Side-chain swaps in an antibody against TonB

The surface covered by this antibody Fv, on the energy transducer TonB of Achromobacter pestifer, combines helices, strands and loops, with hydrophobic patches set among charged side chains. All structures and binding outcomes here were predicted computationally, and none was measured.

Target: MAYAGQVKARIETALSTLDDTVTQRLRAAEPQAGAAQSWVARVWVDRHGTLSGLELDEQAGSAVERELRALLVGMPIGESPPEKLRLPIIMRLDWTEAPPPGNAEGTPPVVPH

Starting design: VH: QVQLVQSGAEVKKPGSSVKVSCKASGGSVRYLQISWVRQAPGQGLEWMGWINPLFNHANYAQKFQGRVIITADESSNTAYMELNSLKSEDTAVYYCAKFAFDDDPKKSPVESIALDIWGQGTMVTVSS VL: DIVLTQTPLSLPVSLGDQASISCRSSQSLSDDYGDILMHWYLQKPGQSPKLLIYKTSNRESGVPDRFSGSGSGTDFTLKISRVEAEDLGVYFCSQYDEDMQITFGAGTKLELK

The predicted pose of the binder on its target:
């Protein structure tokens, strides 16, 4: 129901499908040691449901922001936004690898002793 | 340093179609957003549409909706523009151009699309 | 649909003159999706257009500081403080609208008297 949730899910799916070279370039551009697991983002969507703008929290660094904006601008969300949607949409973007086959999200993996 | 190299000039009859190619080098077309812009002789620039190949999503100028198809093929690293049902007024130079990346601190966080790298142009002549 | 009106359509100059080119947008830049900003291109005879100014006032790499852009709302200006021979050609303003459509002005031909 919430359009913001649809936008978040679409972005996170797109991030999970990036090839290894792009993913490694983004990780190398982070200003802090260790891979971030999430970013705070401000997201703009046009009236047809296409991502038109992206801003990250200062902690992500300008290189990561620029790279993500270049990748994601022009991405279709799949639905048009509500007429009264307040922009930007503020969200936390989680960046995780796709789950292994046969281990669906929300089910803990089997851990051998 | 991305470069865009377009296919050669074409002469077409009215009612036919043309497909112009735009081969990228110095980067993968998958991560380039490509616009197509045409210019009739002695005239200004006319935007036709653009594609985001990562998402296989194209956005067309209303004037060309239904006549133009913009695609990209990652395996050949090439974007394409196909214009159908050609008329003499479609005689023009056709350019491909990529969206600019911008690392400038933003006054407005919504992208204002600029085109920083252009192909050399492809002359398409439509005549009887 | 945005209409960009450039004035003048032809601008005869002597080398060393100041030059000023106007671009007026038919629509205000402020809306629910953020500001719509102006870009400027120079096309020399027989060449592809080249990006000159982006986002109203930012010079593209390699563009001399004699070029400046300004404006807001519907009114935008490109100025050349001292025209050189290499500056001759056709100047186009460009804007994209809230539907991610790109529009060009009709062009201003900068030419010698």
């Amino acid at each position: 129901m919430a359009y913001a949730g649809q936008v978040k899910a679409r972005i996170e799916t797109a991030l999970s499908t990036l090839d290894d070279t792009v993913t490694q370039r983004l990780r190398a551009a982070e200003p802090q040691a260790g891979a971030a697991q999430s970013w705070v983002a401000r997201v703009w969507v046009d009236r047809h449901g296409t991502l038109s703008g992206l801003e990250l929290d200062e902690q992500a660094g300008s290189a990561v922001e620029r790279e993500l904006r270049a990748l994601l601008v022009g991405m279709p969300i799949g639905e048009s936004p509500p007429e009264k949607l307040r922009l930007p949409i503020i969200m936390r973007l989680d960046w995780t690898e796709a789950p292994p086959p046969g281990n669906a999200e929300g089910t803990p993996p089997v851990v051998p002793h | 340093q991305v470069q865009l190299v377009q296919s050669g000039a074409e002469v077409k009859k009215p009612g036919s179609s043309v497909k112009v190619s735009c081969k990228a080098s110095g980067g993968s077309v998958r991560y380039l957003q490509i616009s197509w812009v045409r210019q009739a002789p002695g005239q200004g620039l006319e935007w036709m549409g653009w594609i985001n190949p990562l998402f296989n999503h194209a956005n067309y100028a209303q004037k060309f909706q239904g006549r133009v198809i913009i695609t990209a093929d990652e395996s050949s690293n090439t974007a394409y523009m196909e214009l159908n049902s050609l008329k003499s007024e479609d005689t023009a130079v056709y350019y491909c151009a990529k969206f600019a990346f911008d690392d400038d601190p933003k006054k407005s966080p919504v992208e204002s699309i600029a085109l920083d790298i252009w192909g050399q142009g492809t002359m398409v002549t439509v005549s009887s | 649909d945005i209409v960009l009106t450039q004035t003048p359509l032809s601008l005869p100059v002597s080398l060393g003159d100041q030059a000023s080119i106007s671009c007026r947008s038919s629509q205000s830049l402020s809306d629910d999706y953020g500001d719509i900003l102006m870009h400027w291109y120079l096309q020399k005879p027989g060449q592809s257009p080249k990006l000159l100014i982006y986002k109203t006032s930012n010079r593209e790499s390699g563009v001399p500081d004699r070029f400046s852009g300004s404006g807001s709302g519907t009114d935008f200006t490109l100025k050349i403080s001292r025209v050189e021979a290499e500056d001759l050609g056709v100047y186009f303003c460009s804007q994209y609208d809230e539907d991610m459509q790109i529009t060009f002005g009709a062009g201003t031909k900068l030419e010698l008297k």

The helices contributed Ala14, Arg66 and Arg69 to Leu72, the strands Trp44 and Thr50 to Glu55, and the loops Asp19, Arg47 and Val73 to Pro76. Antibody residues carry H: (heavy) or L: (light) and are numbered sequentially along each chain; unprefixed residues are the target's. Each mutant was built on, and compared with, the baseline, the best design so far.

1. H:Y31F and H:F55L came first. H:Tyr31 hydrogen-bonded to Asp19 and lay against Val22 and Leu71, while H:Phe55 covered Arg10, Ala14, Leu72, Met75 and Pro76. Predicted binding was reduced, and no reliable pose emerged. Losing either the hydroxyl or the broad ring could have been responsible.

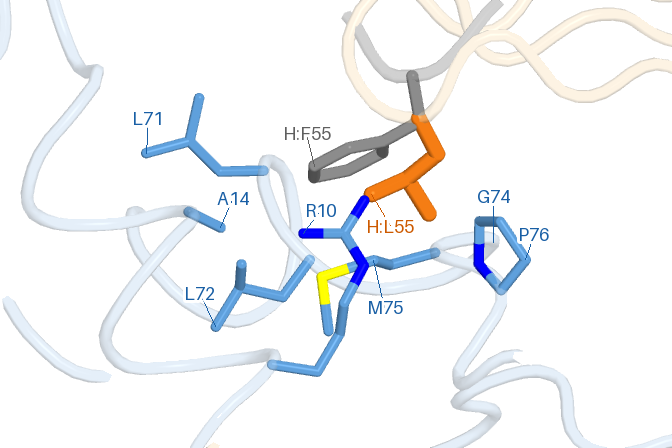
H:F55L overlaid on the baseline pose near Ala14, Met75 and Pro76, with the old side chain gray, the new one orange and target residues blue. Throughout, dashed lines are the polar contacts of just the one model drawn; the text goes by what most predictions agree on, which may be fewer bonds.

2. H:Y31N replaced the same tyrosine, and L:D99Y replaced an aspartate that salt-bridged Arg47 and hydrogen-bonded to His48. By the model, this mutant was less likely to bind, and its placement was uncertain. Asparagine offers little hydrophobic surface, and tyrosine cannot form a salt bridge, so both were suspects.

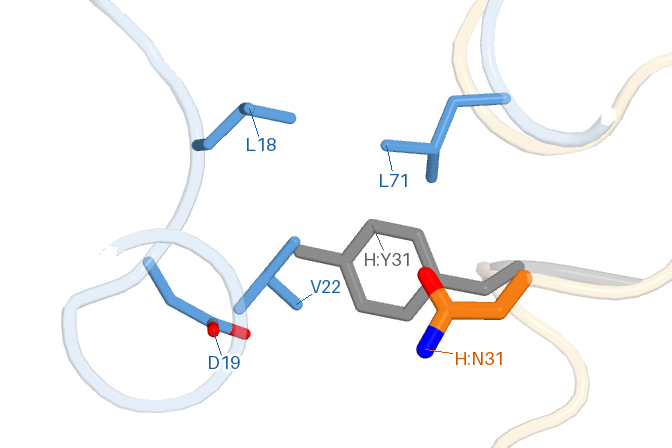
H:Y31N overlaid on the baseline pose near Asp19, Val22 and Leu71.

3. H:L54R changed a leucine that grazed Leu71, and H:P109V a proline resting on Trp44 and Glu55. The predicted effect was negative. Without a dependable pose, the added charge and the loss of proline's rigidity could not be told apart.

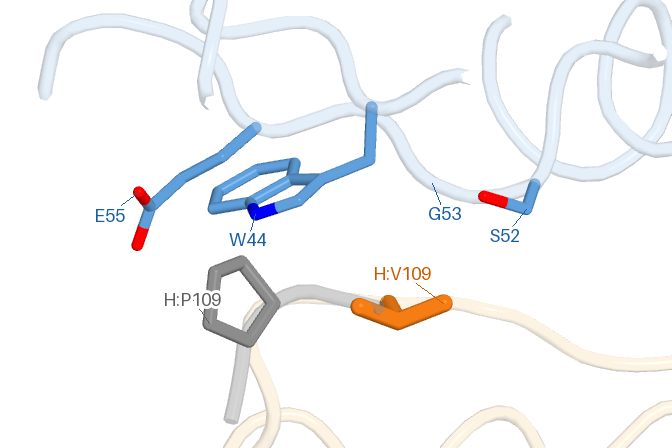
H:P109V beside Trp44 and Glu55.

4. H:R30H altered an arginine that only brushed Thr17. Predicted affinity was lower, and the pose was unresolved. So slight a contact did not explain the loss.

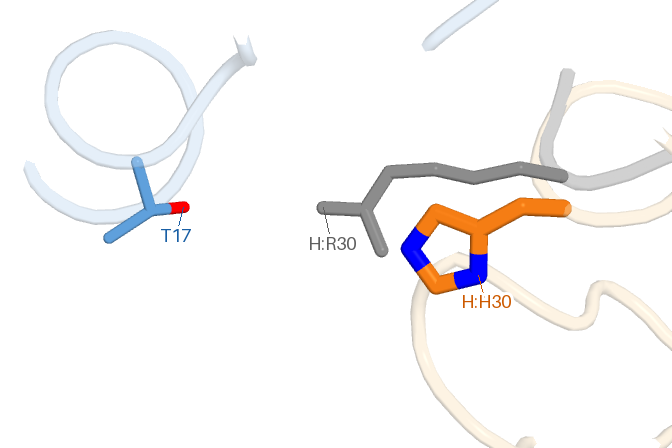
H:R30H beside Thr17.

5. H:F101W enlarged a ring lying on Ala70, while L:M100Y replaced a methionine against Thr50 and Ser52. The modelled interface deteriorated, leaving no trustworthy arrangement. Either site may have lacked room for a bulkier aromatic.

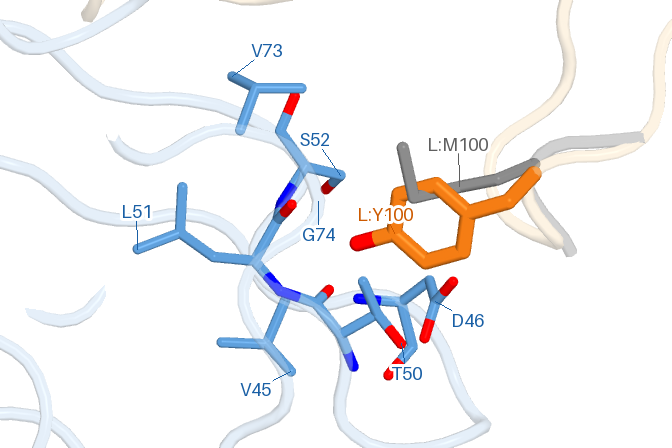
L:M100Y overlaid on the baseline pose near Thr50 and Ser52.

6. H:P109Y replaced the proline on Trp44 and Glu55, and H:V110T a valine just reaching Ser52. Predicted binding fell, with no clear pose. Both mutants lacking this proline fared worse, suggesting that it shaped the loop, though neither isolated it.

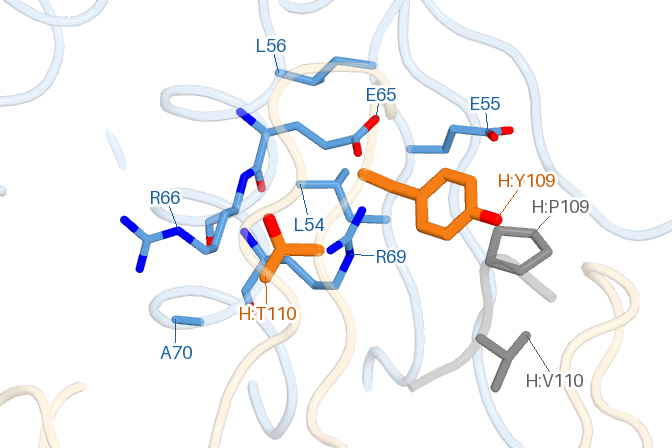
H:P109Y and H:V110T overlaid on the baseline pose near Leu54, Glu55 and Arg69.

7. H:F55P removed the ring covering Met75 and Pro76, and L:Y33L the ring touching Leu87. The predicted effect was negative, and the antibody could not be placed with confidence. Lost aromatic packing or a backbone strained by proline might have accounted for it.

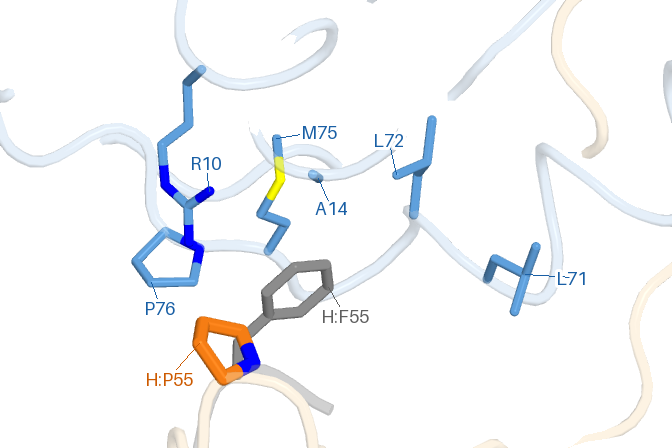
H:F55P overlaid on the baseline pose near Leu72, Met75 and Pro76.

8. H:Y31H alone changed the tyrosine contacting Asp19, Val22 and Leu71. Predicted affinity dropped, and no firm pose was found. Tyrosine probably suited this mixed patch by pairing a hydrophobic ring with a far-reaching hydroxyl, a combination that histidine, phenylalanine and asparagine all lack.

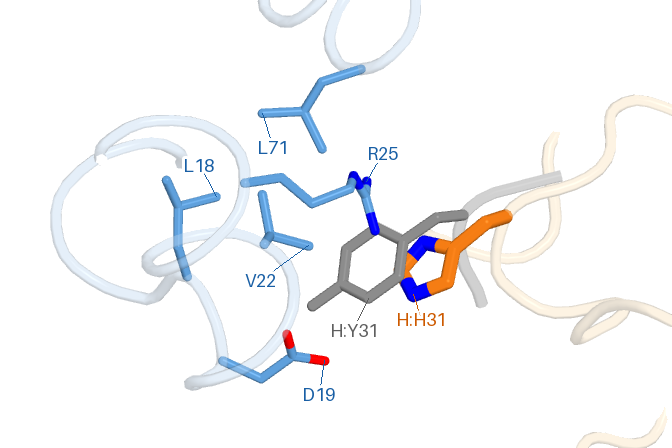
H:Y31H beside Asp19, Val22 and Leu71.

9. H:D103N neutralized an aspartate lying against Arg66. Predicted binding was essentially unchanged, although the pose was uncertain. The charge apparently mattered little, and the baseline kept its aspartate.

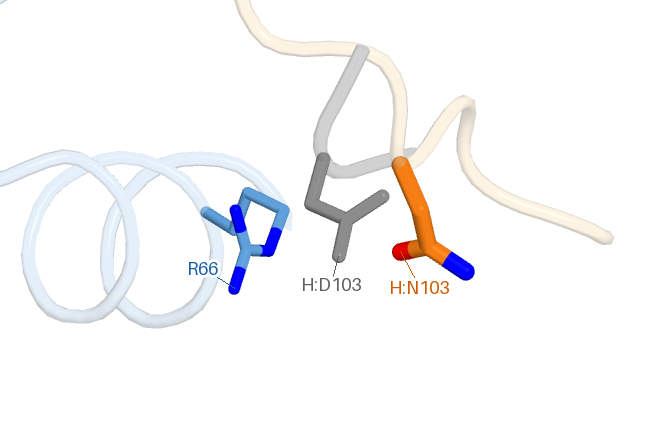
H:D103N beside Arg66.

10. H:I113E put a charge in place of an isoleucine with no lasting target contact. The model made this mutant less likely to bind and gave no reliable pose. Contacts offered no explanation, though the isoleucine may have supported its own loop.

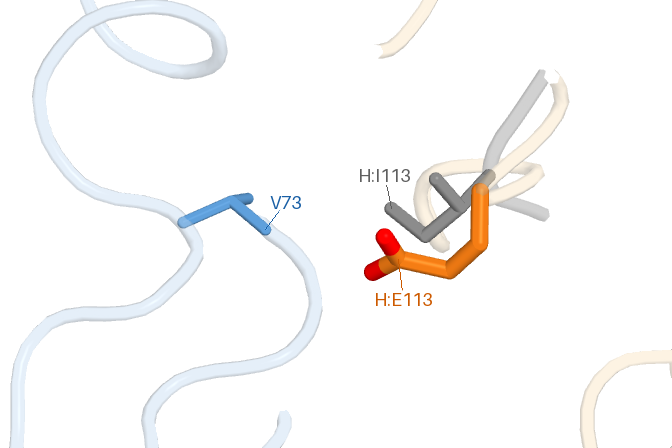
H:I113E near Val73.

11. H:E111P replaced a glutamate that salt-bridged Arg69, touched Val73 and made a backbone hydrogen bond with Ser52. The modelled interface improved, and this became the baseline. Proline kept the packing on Arg69 and Val73 but gave up both polar bonds. A stiffer loop and a nonpolar ring beside Val73 may have outweighed them.

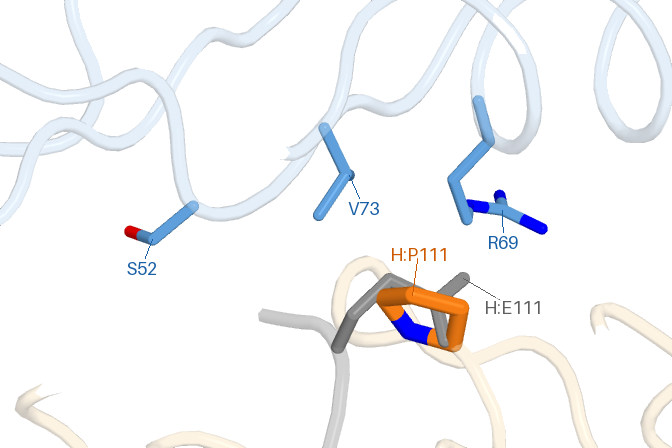
H:E111P beside Ser52, Arg69 and Val73.

12. H:N52R and H:L54R replaced an asparagine bonded to the Val73 backbone and a leucine now resting on Leu71. Predicted affinity was higher, and both swaps were carried forward. H:Arg52 hydrogen-bonded to the backbone of Ala70 and Val73 and lay on Gly74, while H:Arg54 bonded to the backbone of Ala14 and Leu71. H:His57 gained a bond to Thr50, but H:Gln33 lost its bond to Val73, and H:Phe55 left Ala14 and Leu72. The long arginines plausibly reached exposed carbonyls near helix ends. Since H:L54R had also appeared in the third mutant, its value may have depended on the accompanying swap.

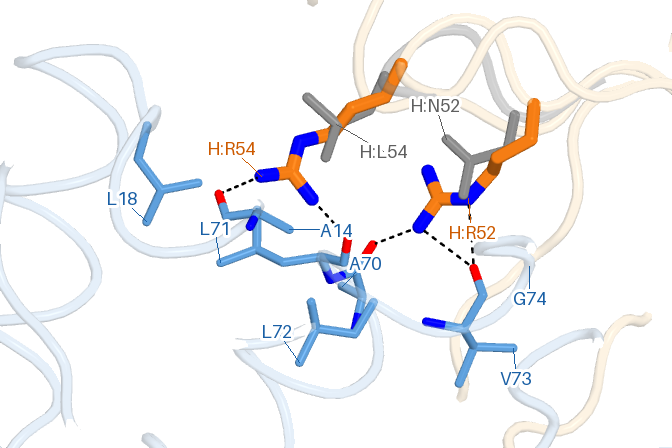
H:N52R and H:L54R beside Ala14, Ala70, Leu71 and Val73.

13. H:R54K changed the arginine bonded to Ala14 and Leu71, and H:S108Q a serine whose backbone bonded to Arg69. Predicted binding was sharply reduced, with no convincing pose. Lysine keeps the charge but lacks arginine's wide spread of hydrogen-bond donors; glutamine could also have disturbed its loop.

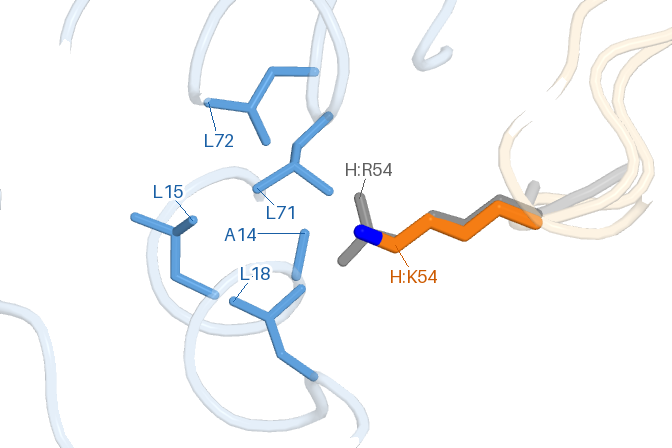
H:R54K overlaid on the baseline pose near Ala14 and Leu71.

14. H:D104E and L:I36S changed residues without steady target contacts. The predicted effect was positive, and both joined the baseline. Neither new residue engaged the target, and H:Tyr31 lost its packing on Asp19, so the contacts left the gain unexplained.

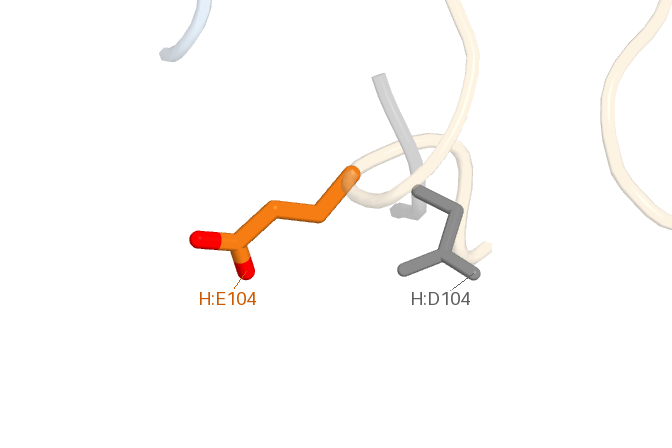
H:D104E, with no target residue close enough to draw.

15. L:M100Q replaced the methionine on Thr50 and Ser52. The modelled interface deteriorated. Glutamine hydrogen-bonded to Asp46 and Thr50, and H:Tyr31 regained its Asp19 packing. However, the H:His57 bond to Thr50 disappeared, as did the packing of H:Arg52 on Gly74 and L:Asp99 on Arg47. A flexible, nonpolar chain seemed to fit here better than glutamine or, perhaps, the earlier tyrosine.

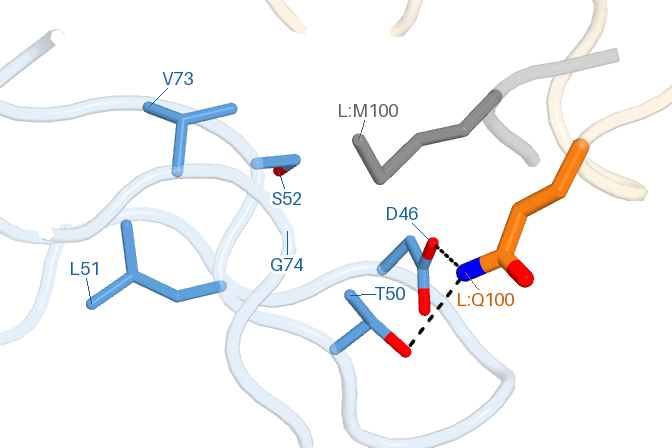
L:M100Q beside Asp46, Thr50 and Ser52.

16. H:Q33F replaced a glutamine that by now only skimmed Val73, and H:F99A a phenylalanine with no persistent target contact. By the model, the mutant was more likely to bind, and it became the baseline. The new residues were no more engaged than the old, but H:Phe101 gained packing on Arg69 and H:Pro109 on Leu54, while L:Asp99 lost its packing on His48. Adding one ring and removing another may have resettled the third heavy-chain loop.

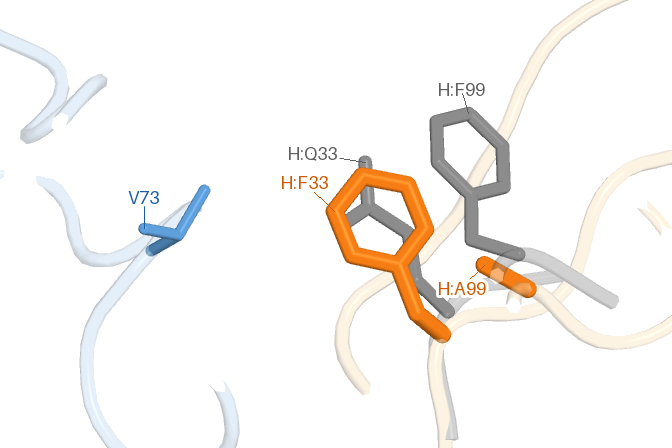
H:Q33F and H:F99A near Val73.

17. L:S30V and L:M38I changed residues that made no sustained contact with the target. Predicted binding stayed about level, so the baseline stood. Both positions remained unengaged, and a new hydrogen bond from L:Asp32 to Trp44 brought no evident benefit.

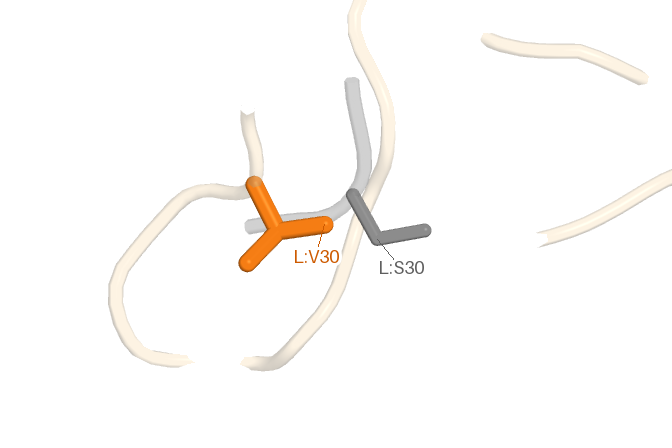
L:S30V, with no target residue close enough to draw.

The best design was the sixteenth mutant, carrying H:Q33F, H:N52R, H:L54R, H:F99A, H:D104E, H:E111P and L:I36S. Its predicted binding was far better than at the start, and its interface was modelled with confidence.

Final design: VH: QVQLVQSGAEVKKPGSSVKVSCKASGGSVRYLFISWVRQAPGQGLEWMGWIRPRFNHANYAQKFQGRVIITADESSNTAYMELNSLKSEDTAVYYCAKAAFDDEPKKSPVPSIALDIWGQGTMVTVSS VL: DIVLTQTPLSLPVSLGDQASISCRSSQSLSDDYGDSLMHWYLQKPGQSPKLLIYKTSNRESGVPDRFSGSGSGTDFTLKISRVEAEDLGVYFCSQYDEDMQITFGAGTKLELK

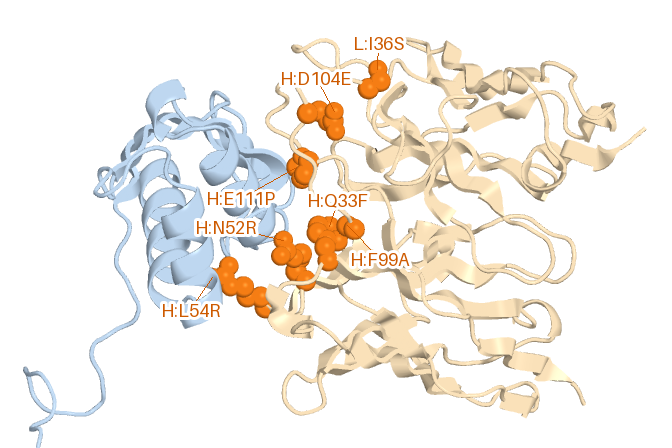
The final complex, with the target pale blue, the binder pale orange and the changed side chains as orange spheres.

Against this target, the predictions favored hydrogen bonds to exposed backbone, surrounded by ring packing. They favored arginines together at H:52 and H:54 for the backbone of Ala14, Ala70, Leu71 and Val73, and tyrosine at H:31 for Asp19, Val22 and Leu71. Proline was preferred at H:111, over Val73, and probably at H:109, over Trp44 and Leu54. The best model also kept H:Phe55 on Met75 and Pro76, H:Phe101 on Arg69 and Ala70, L:Met100 on Thr50 and Ser52, and L:Asp99 paired with Arg47.

The predictions disfavored histidine at H:30 or H:31, glutamate at H:113 and glutamine at L:100. Paired swaps also cast doubt on lysine at H:54, on removing the H:55 ring and on bulkier aromatics at H:101 or L:100. An extra hydrogen bond or salt bridge did not by itself ensure better predicted binding.